# Substitutions in a minibinder against a cupin domain

The target is a cupin type-2 domain-containing protein.

Target sequence: MSDVQTETLADLSGEPHATVFADGPRTVRLSLAAGESLPEHDHPGVDVLLVGLGGHLTVELDGEPHDLRDGDVLRVAGEHRIEPRAREDSTALVVLAPREGDDA

Starting binder sequence: SLSERMRRYFKLMLEMVKDMQRILEESGGKISPKELLRIMEERYGGSKEGKSVLGDYNLTYKLEEAKTPEEAREVLEEIRRAVEERLRQ

Predicted complex (target, then binder):
Amino acid sequence: MSDVQTETLADLSGEPHATVFADGPRTVRLSLAAGESLPEHDHPGVDVLLVGLGGHLTVELDGEPHDLRDGDVLRVAGEHRIEPRAREDSTALVVLAPREGDDA
Amino acid sequence: SLSERMRRYFKLMLEMVKDMQRILEESGGKISPKELLRIMEERYGGSKEGKSVLGDYNLTYKLEEAKTPEEAREVLEEIRRAVEERLRQ
């Protein structure tokens, strides 16, 4: 029982980012209004998982566009540079997944 | 172009980063990234805006990953420059 954590995404405060779980793994709700974007970034040493929860993000990975809509899931090595752009009001879940045994 | 809310977001992030840079230098590089972030939570975490910036994993996770004071300095400076560039647009 004590190892179960739940959150209701709609109850969280914070835009563009709201922390869902601070660790185990780091989980964040991303909300961007139409036309908004975040600076290009990377996270060496982890895999980045993005789950589309609504709207339409274009996620640029090293400059290559990938669409993320409701129900889409994208996973990418964090060494890639990631730039999300909202084509409409959009929500996604972002998970920073640690790698086991990764020397880099 | 930046929306008004994103401009406020990046302005607060810049303020937070500058605070962390000041504290890090005043400590002679001895304060840990986790302690820097705990101080930021104390100073800024009472508002929705502050919570949002503290949820920015590009800032907080990347800073927590720094292993040396020099790495922490570099992370903070990189973010500062990126945010300042964004605010000029």

All structures and binding outcomes here are computed predictions, with no experimental measurements behind them.

## Gly55→Ser/Ala82→Gln

In the starting binder, our first reference, Gly55 of helix 3 only grazes target His17, Thr19 and Val28, while Ala82 of helix 5 makes no lasting contact. Predicted affinity rises, and this design becomes the reference. Ser55 sits against target His17, Ala18 and Thr19, hydrogen-bonding to the threonine's backbone and side chain, and Gln82 bonds to the backbone of target Glu40. Either substitution, or both, could supply the gain.

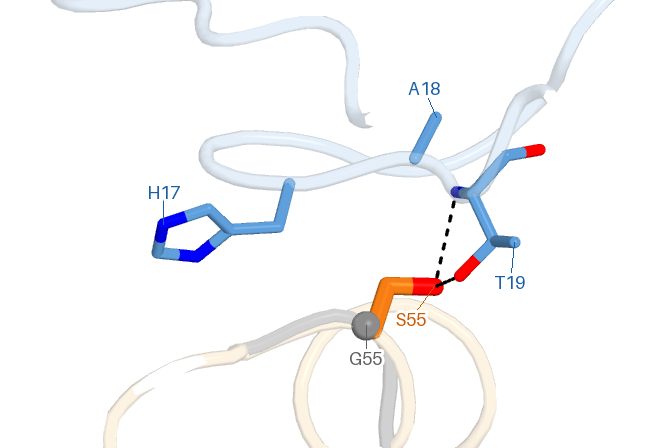
Gly55→Ser, with the old residue gray, the new one orange, and target His17, Ala18 and Thr19 blue. Each close-up shows one of several predicted models, with close polar atoms joined by dashes; the text follows the consensus of the predictions, so the two can differ.

## Tyr9→Asn

Binder Tyr9, on helix 1, rests on target Pro16 and hydrogen-bonds to His17. Asparagine is predicted to weaken binding. It trades those contacts for a bond to the backbone of target Glu15, and binder Gln82 loses its backbone bond. A small amide is probably a poor replacement for a ring covering the proline.

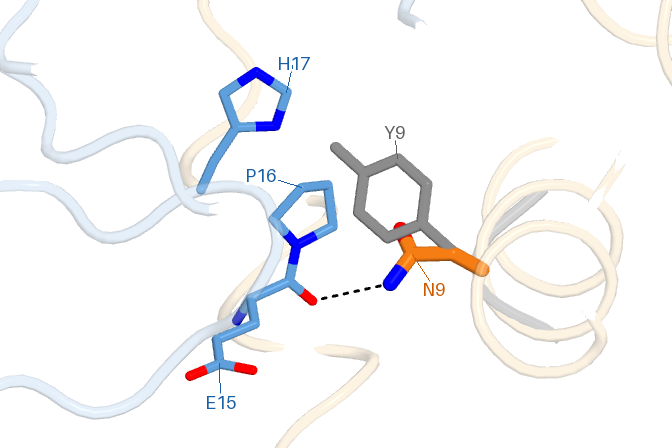
Tyr9→Asn beside target Glu15, Pro16 and His17.

## Ser55→Asn

This design replaces the new serine, which lies along target His17 to Thr19. Predicted affinity falls sharply. Asparagine bonds to the target's Thr19 side chain and His17 backbone but misses the Thr19 backbone, while binder Ser52 loses its hold on target Gly14 and the His17 backbone. The larger residue seems to disturb its neighbour's fit.

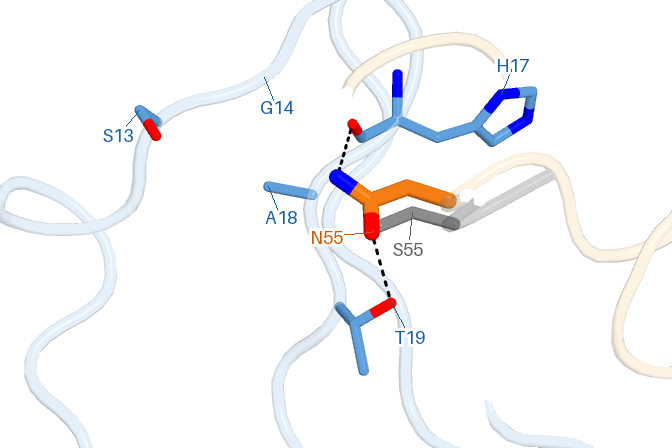
Ser55→Asn with target Gly14, His17, Ala18 and Thr19.

## Phe10→Leu

Phe10 of binder helix 1 lies against target Pro39. With leucine, predicted affinity is lower. The new side chain hardly reaches the proline, and binder Gln82 again loses its bond, suggesting that the ring's reach and flat face help seat the binder.

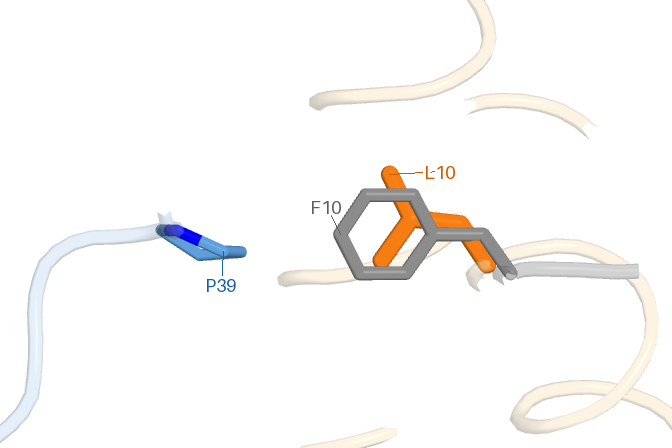
Phe10→Leu next to target Pro39.

## Arg5→Asn

Arg5, also on helix 1, forms salt bridges with target Glu15 and Glu36 and bonds to the Ser31 backbone. The substitution is predicted to weaken binding. Asn5 merely brushes Glu36, and binder Tyr57 loses a hydrogen bond to target His41. Asparagine presumably lacks the length and charge to span this acidic patch.

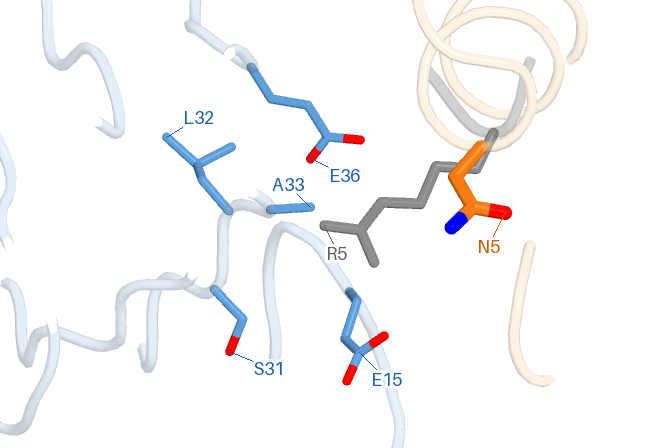
Arg5→Asn among target Glu15, Ser31 and Glu36.

## Ser3→Arg

Ser3, in the binder's N-terminal loop, touches and hydrogen-bonds to target Glu36. Predicted affinity drops with arginine. Despite its complementary charge, Arg3 finds no stable partner. Binder Leu2 picks up target Ala33, but binder Arg5 loses its bond to target Ser31. A short hydroxyl group appears better placed to meet this glutamate.

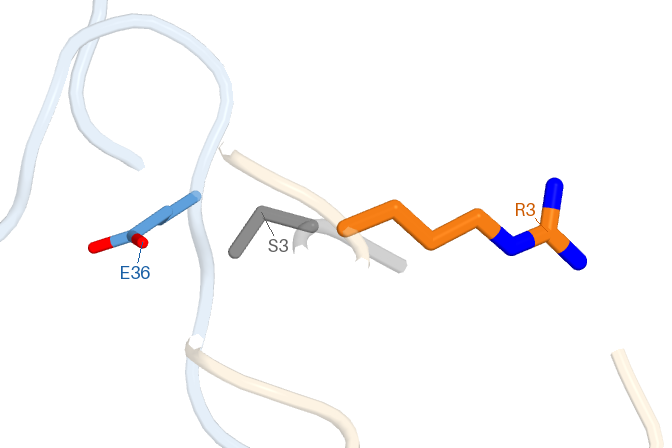
Ser3→Arg near target Glu36.

## Asp56→Asn/Glu64→Met

Binder loop residue Asp56 leans on target His17, and Glu64 of helix 4 forms a salt bridge with target Arg26. Together the substitutions lower predicted affinity. Asn56 keeps the histidine contact, whereas Met64 has no persistent partner. The missing salt bridge is a plausible cause, though neither change is tested alone.

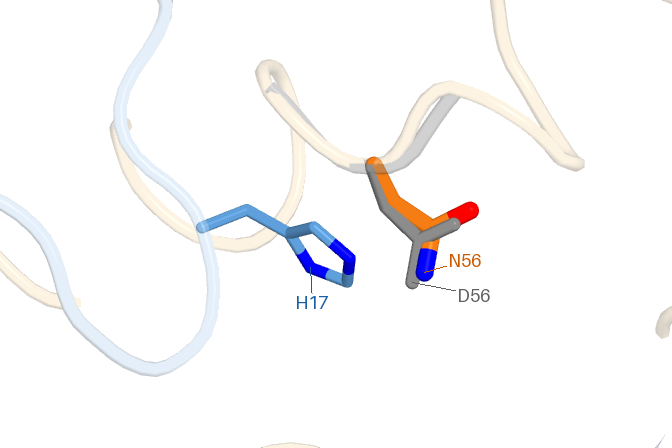
Asp56→Asn beside target His17.

## Arg5→Leu

Leucine now replaces the arginine that links target Glu15, Glu36 and Ser31. Predicted binding is weaker than in the reference. Leu5 only skims Glu15, and binder Ser3 no longer packs against Glu36. With polar and hydrophobic replacements both falling short, arginine's charge and reach look like what matters.

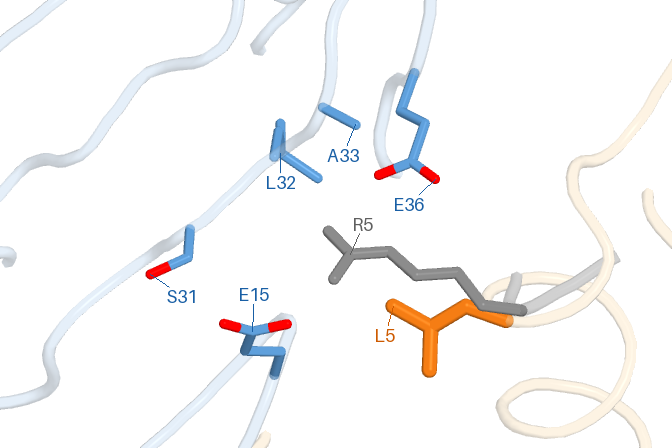
Arg5→Leu with target Glu15, Ser31 and Glu36.

## Asp56→Gln

Here Asp56, lying against target His17, changes on its own. Predicted affinity falls. Glutamine retains that contact, while binder Tyr61 leaves target Arg26 and binder Lys62 gains packing against target Asp42. The local contacts do not explain the result; aspartate's charge or its influence on loop shape may contribute.

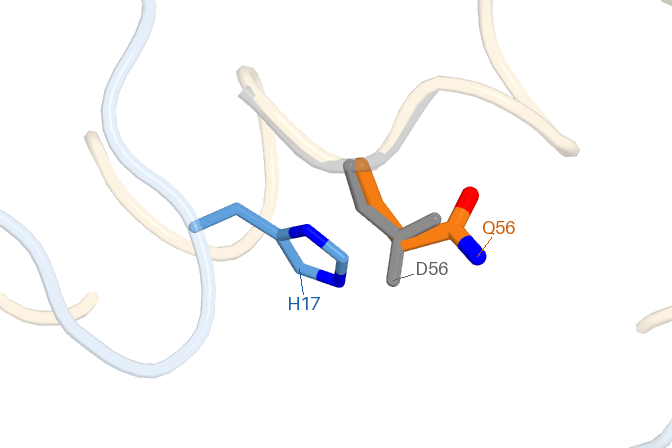
Asp56→Gln next to target His17.

## Glu65→Arg

Glu65 on binder helix 4 has no consistent contact with the target. Reversing its charge is predicted to strengthen binding, and Arg65 joins the reference. It lies against target Val46 and forms a salt bridge with Asp102, while binder Lys48 comes to rest on target Gly14. Arginine probably suits this spot by offering an aliphatic stem to the valine and a positive tip to an acidic surface.

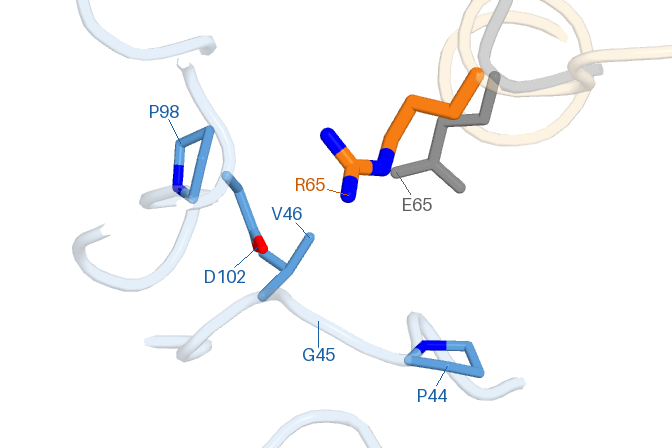
Glu65→Arg with target Pro44, Val46, Pro98 and Asp102.

## Ser52→Tyr/Arg86→Leu

Ser52 of helix 3 sits on target Gly14 and bonds to the Glu15 and His17 backbone; Arg86 of helix 5 bonds to target Ser37 and touches Pro39. This design has far lower predicted affinity. Tyr52 contacts target Gly14 and Glu15 and bonds to Ser13, but serine's backbone bonds are gone, and Leu86 keeps only Pro39. Binder Arg5, Lys48 and Ser55 also lose contacts, although Asp56 gains a bond to target His17. Lost hydrogen bonds at either substituted site could be responsible.

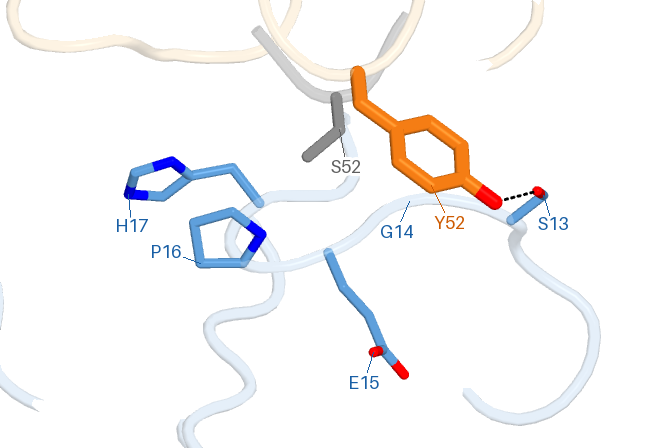
Ser52→Tyr along target Ser13 to His17.

## Ser55→Asn/Asp56→Asn

Both binder residues touch target His17, and Ser55 also engages Ala18 and Thr19. The pair of asparagines is predicted to weaken binding. Asn56 stays on the histidine, but Asn55 again misses the Thr19 backbone and binder Ser52 loses the same contacts as before. That resemblance points to position 55, without clearing position 56.

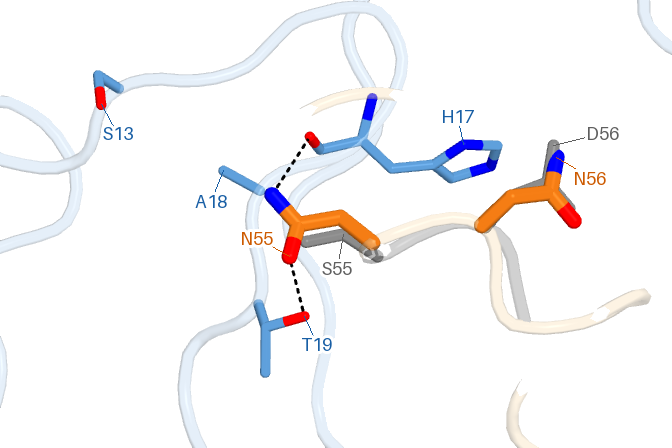
Ser55→Asn/Asp56→Asn beside target His17, Ala18 and Thr19.

## Leu12→Val

Leu12 on binder helix 1 makes no sustained target contact. Predicted affinity is essentially unchanged, so the reference keeps leucine. Valine is equally uninvolved, as expected for a position outside the interface. Binder Lys48 leaves target Gly14, hinting that this contact is worth little.

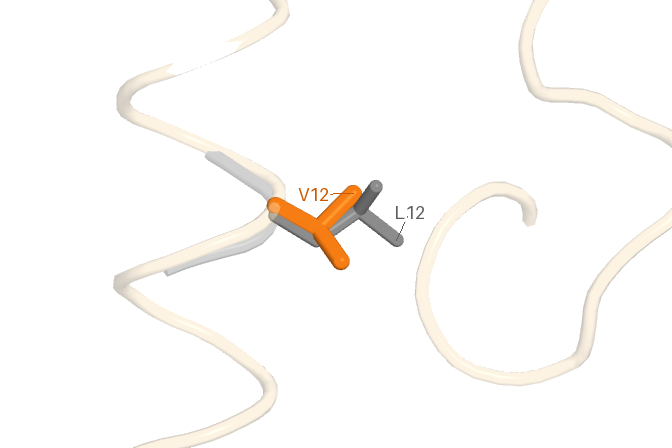
Leu12→Val, with no target residue near enough to draw.

## Asp56→Thr/Asn58→Met

Asp56 contacts target His17, and Asn58 of helix 4 rests against target His41. Predicted affinity goes down. Both contacts survive and Met58 adds target Pro39, but binder Tyr57 shifts from target His17 toward Arg26, which binder Tyr61 lets go. This rearrangement may outweigh the added packing, though it cannot be assigned to either substitution.

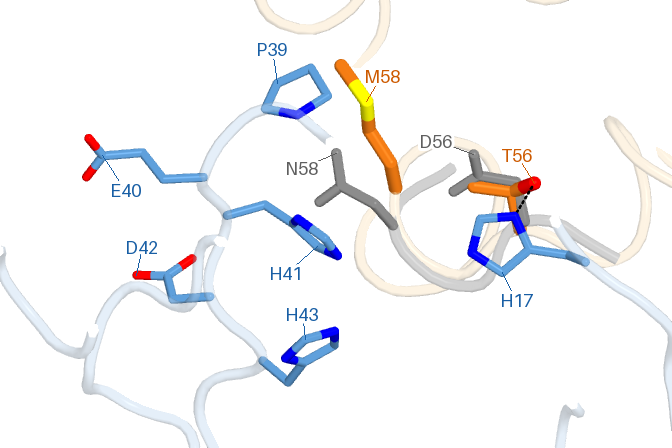
Asp56→Thr/Asn58→Met with target His17, Pro39 and His41.

## Lys62→Asn

Lys62 on helix 4 holds target Asp42 through a salt bridge and a backbone hydrogen bond. Asparagine gives lower predicted affinity. It preserves the backbone bond and adds one to target His43, but the salt bridge disappears and binder Arg65 comes off target Val46. A neutral hydrogen bond apparently cannot replace the charge pair.

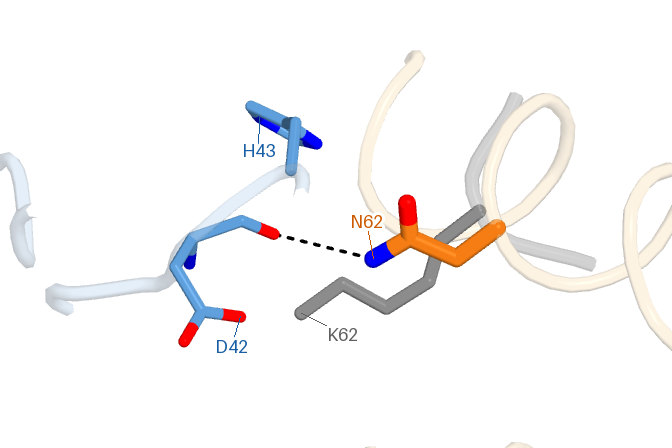
Lys62→Asn near target Asp42 and His43.

## Lys48→Tyr

In the reference, Lys48 of helix 3 touches target Gly14. Tyrosine is predicted to weaken binding. It covers target Ser13 and Gly14 and bonds to the Glu15 backbone, and binder Tyr61 gains contacts too. However, binder Ser52 and Lys62 lose their backbone bonds to target His17 and Asp42, respectively, and Arg65 leaves target Val46. Accommodating the ring may cost more than it returns.

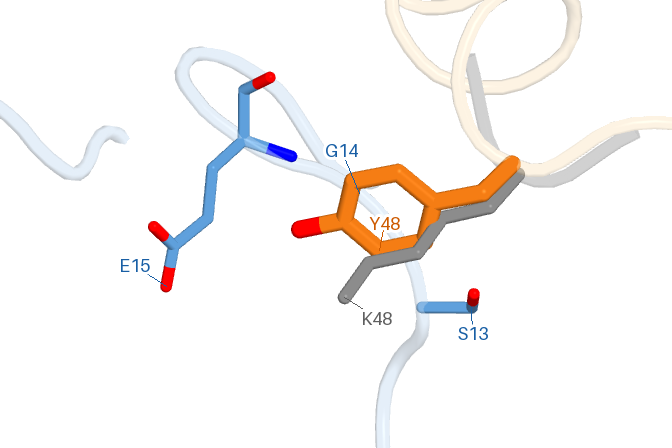
Lys48→Tyr along target Ser13, Gly14 and Glu15.

## Tyr9→Met

Methionine takes the place of the tyrosine that contacts target Pro16 and His17. Predicted affinity is lower. Met9 maintains the proline packing but makes no hydrogen bond to the histidine. Taken with the asparagine design, this suggests that the position benefits from having ring and hydroxyl together.

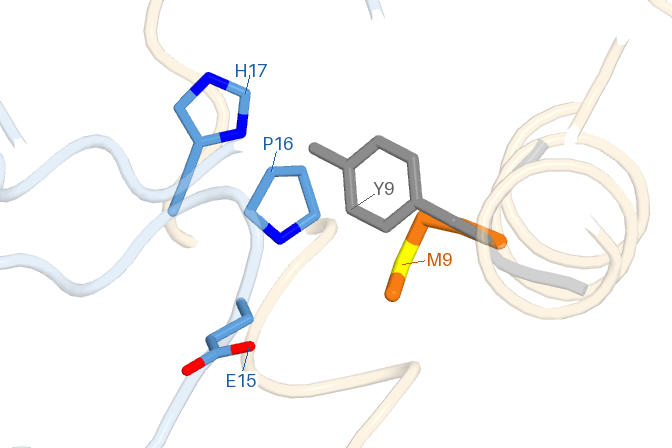
Tyr9→Met beside target Glu15, Pro16 and His17.

## Tyr57→Pro

Tyr57, at the start of binder helix 4, spreads across target His17, Val28, His41, His43, Val94 and Leu96. Predicted affinity rises with proline, which is carried into the reference. Pro57 touches only His17, Val28 and Leu96, so added contact is not the explanation. Proline is often favourable in a helix's first turn, and it may stiffen this junction or relieve crowding.

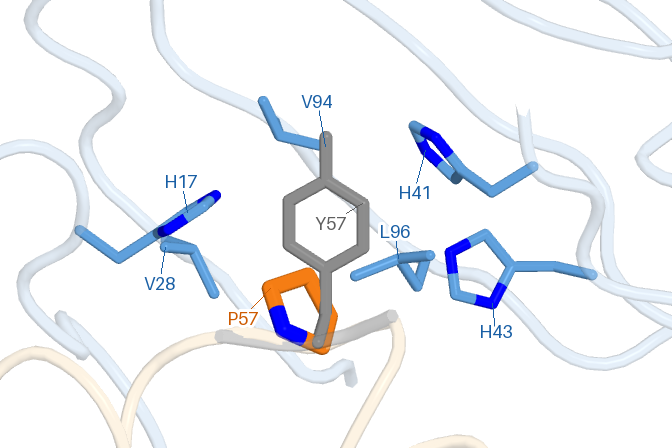
Tyr57→Pro among target His17, Val28, His41, His43, Val94 and Leu96.

## Met6→Phe

Met6 of helix 1 lies against target Pro16 and Glu36. Phenylalanine leaves predicted affinity about level, and methionine stays. The ring additionally reaches target Leu32 and Leu38, and binder Arg65 regains a salt bridge to target Asp102 that had lapsed in the reference. The contacts do not reveal why these gains bring no benefit.

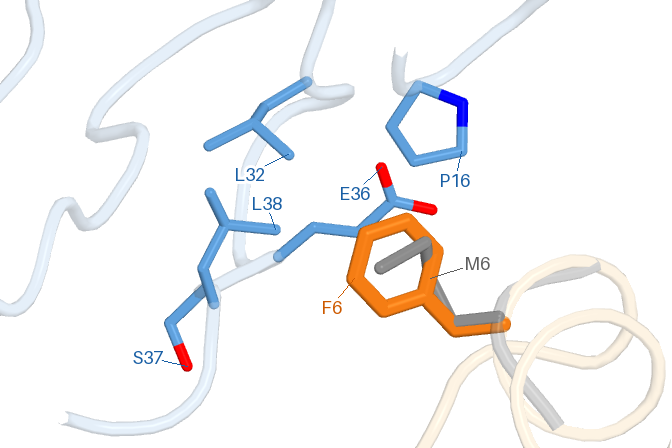
Met6→Phe with target Pro16, Leu32, Glu36 and Leu38.

## Gly55→Ser/Tyr57→Pro/Glu65→Arg/Ala82→Gln

The best design combines these substitutions. Its predicted affinity is far higher than the starting binder's, and its interface is modelled with confidence.

Final binder sequence: SLSERMRRYFKLMLEMVKDMQRILEESGGKISPKELLRIMEERYGGSKEGKSVLSDPNLTYKLERAKTPEEAREVLEEIRRQVEERLRQ

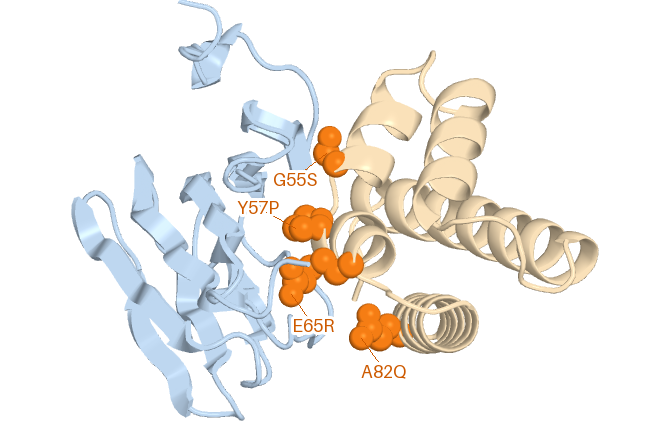
The final complex, with the target pale blue, the binder pale orange, and side chains that differ from the start as orange spheres.

## What this target wants from a binder

Along target Gly14 to Thr19, the predictions favour small side chains that hydrogen-bond to backbone, namely binder Ser52 and Ser55. The largest predicted losses come in designs that enlarge one of them, although Ser52 changes only alongside Arg86. Next to these, aspartate is preferred at 56, and compact proline outperforms tyrosine at 57, over target Val28 and Leu96.

The target's acidic loops favour long, positive side chains at binder positions 5, 62 and 65, though in the final model Arg65 keeps only its packing on target Val46. Placement matters, since position 3 prefers serine to arginine. Target Pro16 and Pro39 are best served by aromatic binder Tyr9 and Phe10, while position 6 accepts methionine or phenylalanine. The final model also sets binder Tyr61 and Glu64 against target Arg26 and bonds Gln82 and Arg86 to the target's Ser37 to Glu40 loop, but no design isolates their contributions.

The predictions argue against removing charge pairs, shrinking the helix 1 aromatics, or adding bulk that gains new contacts at the expense of existing bonds to the target's backbone.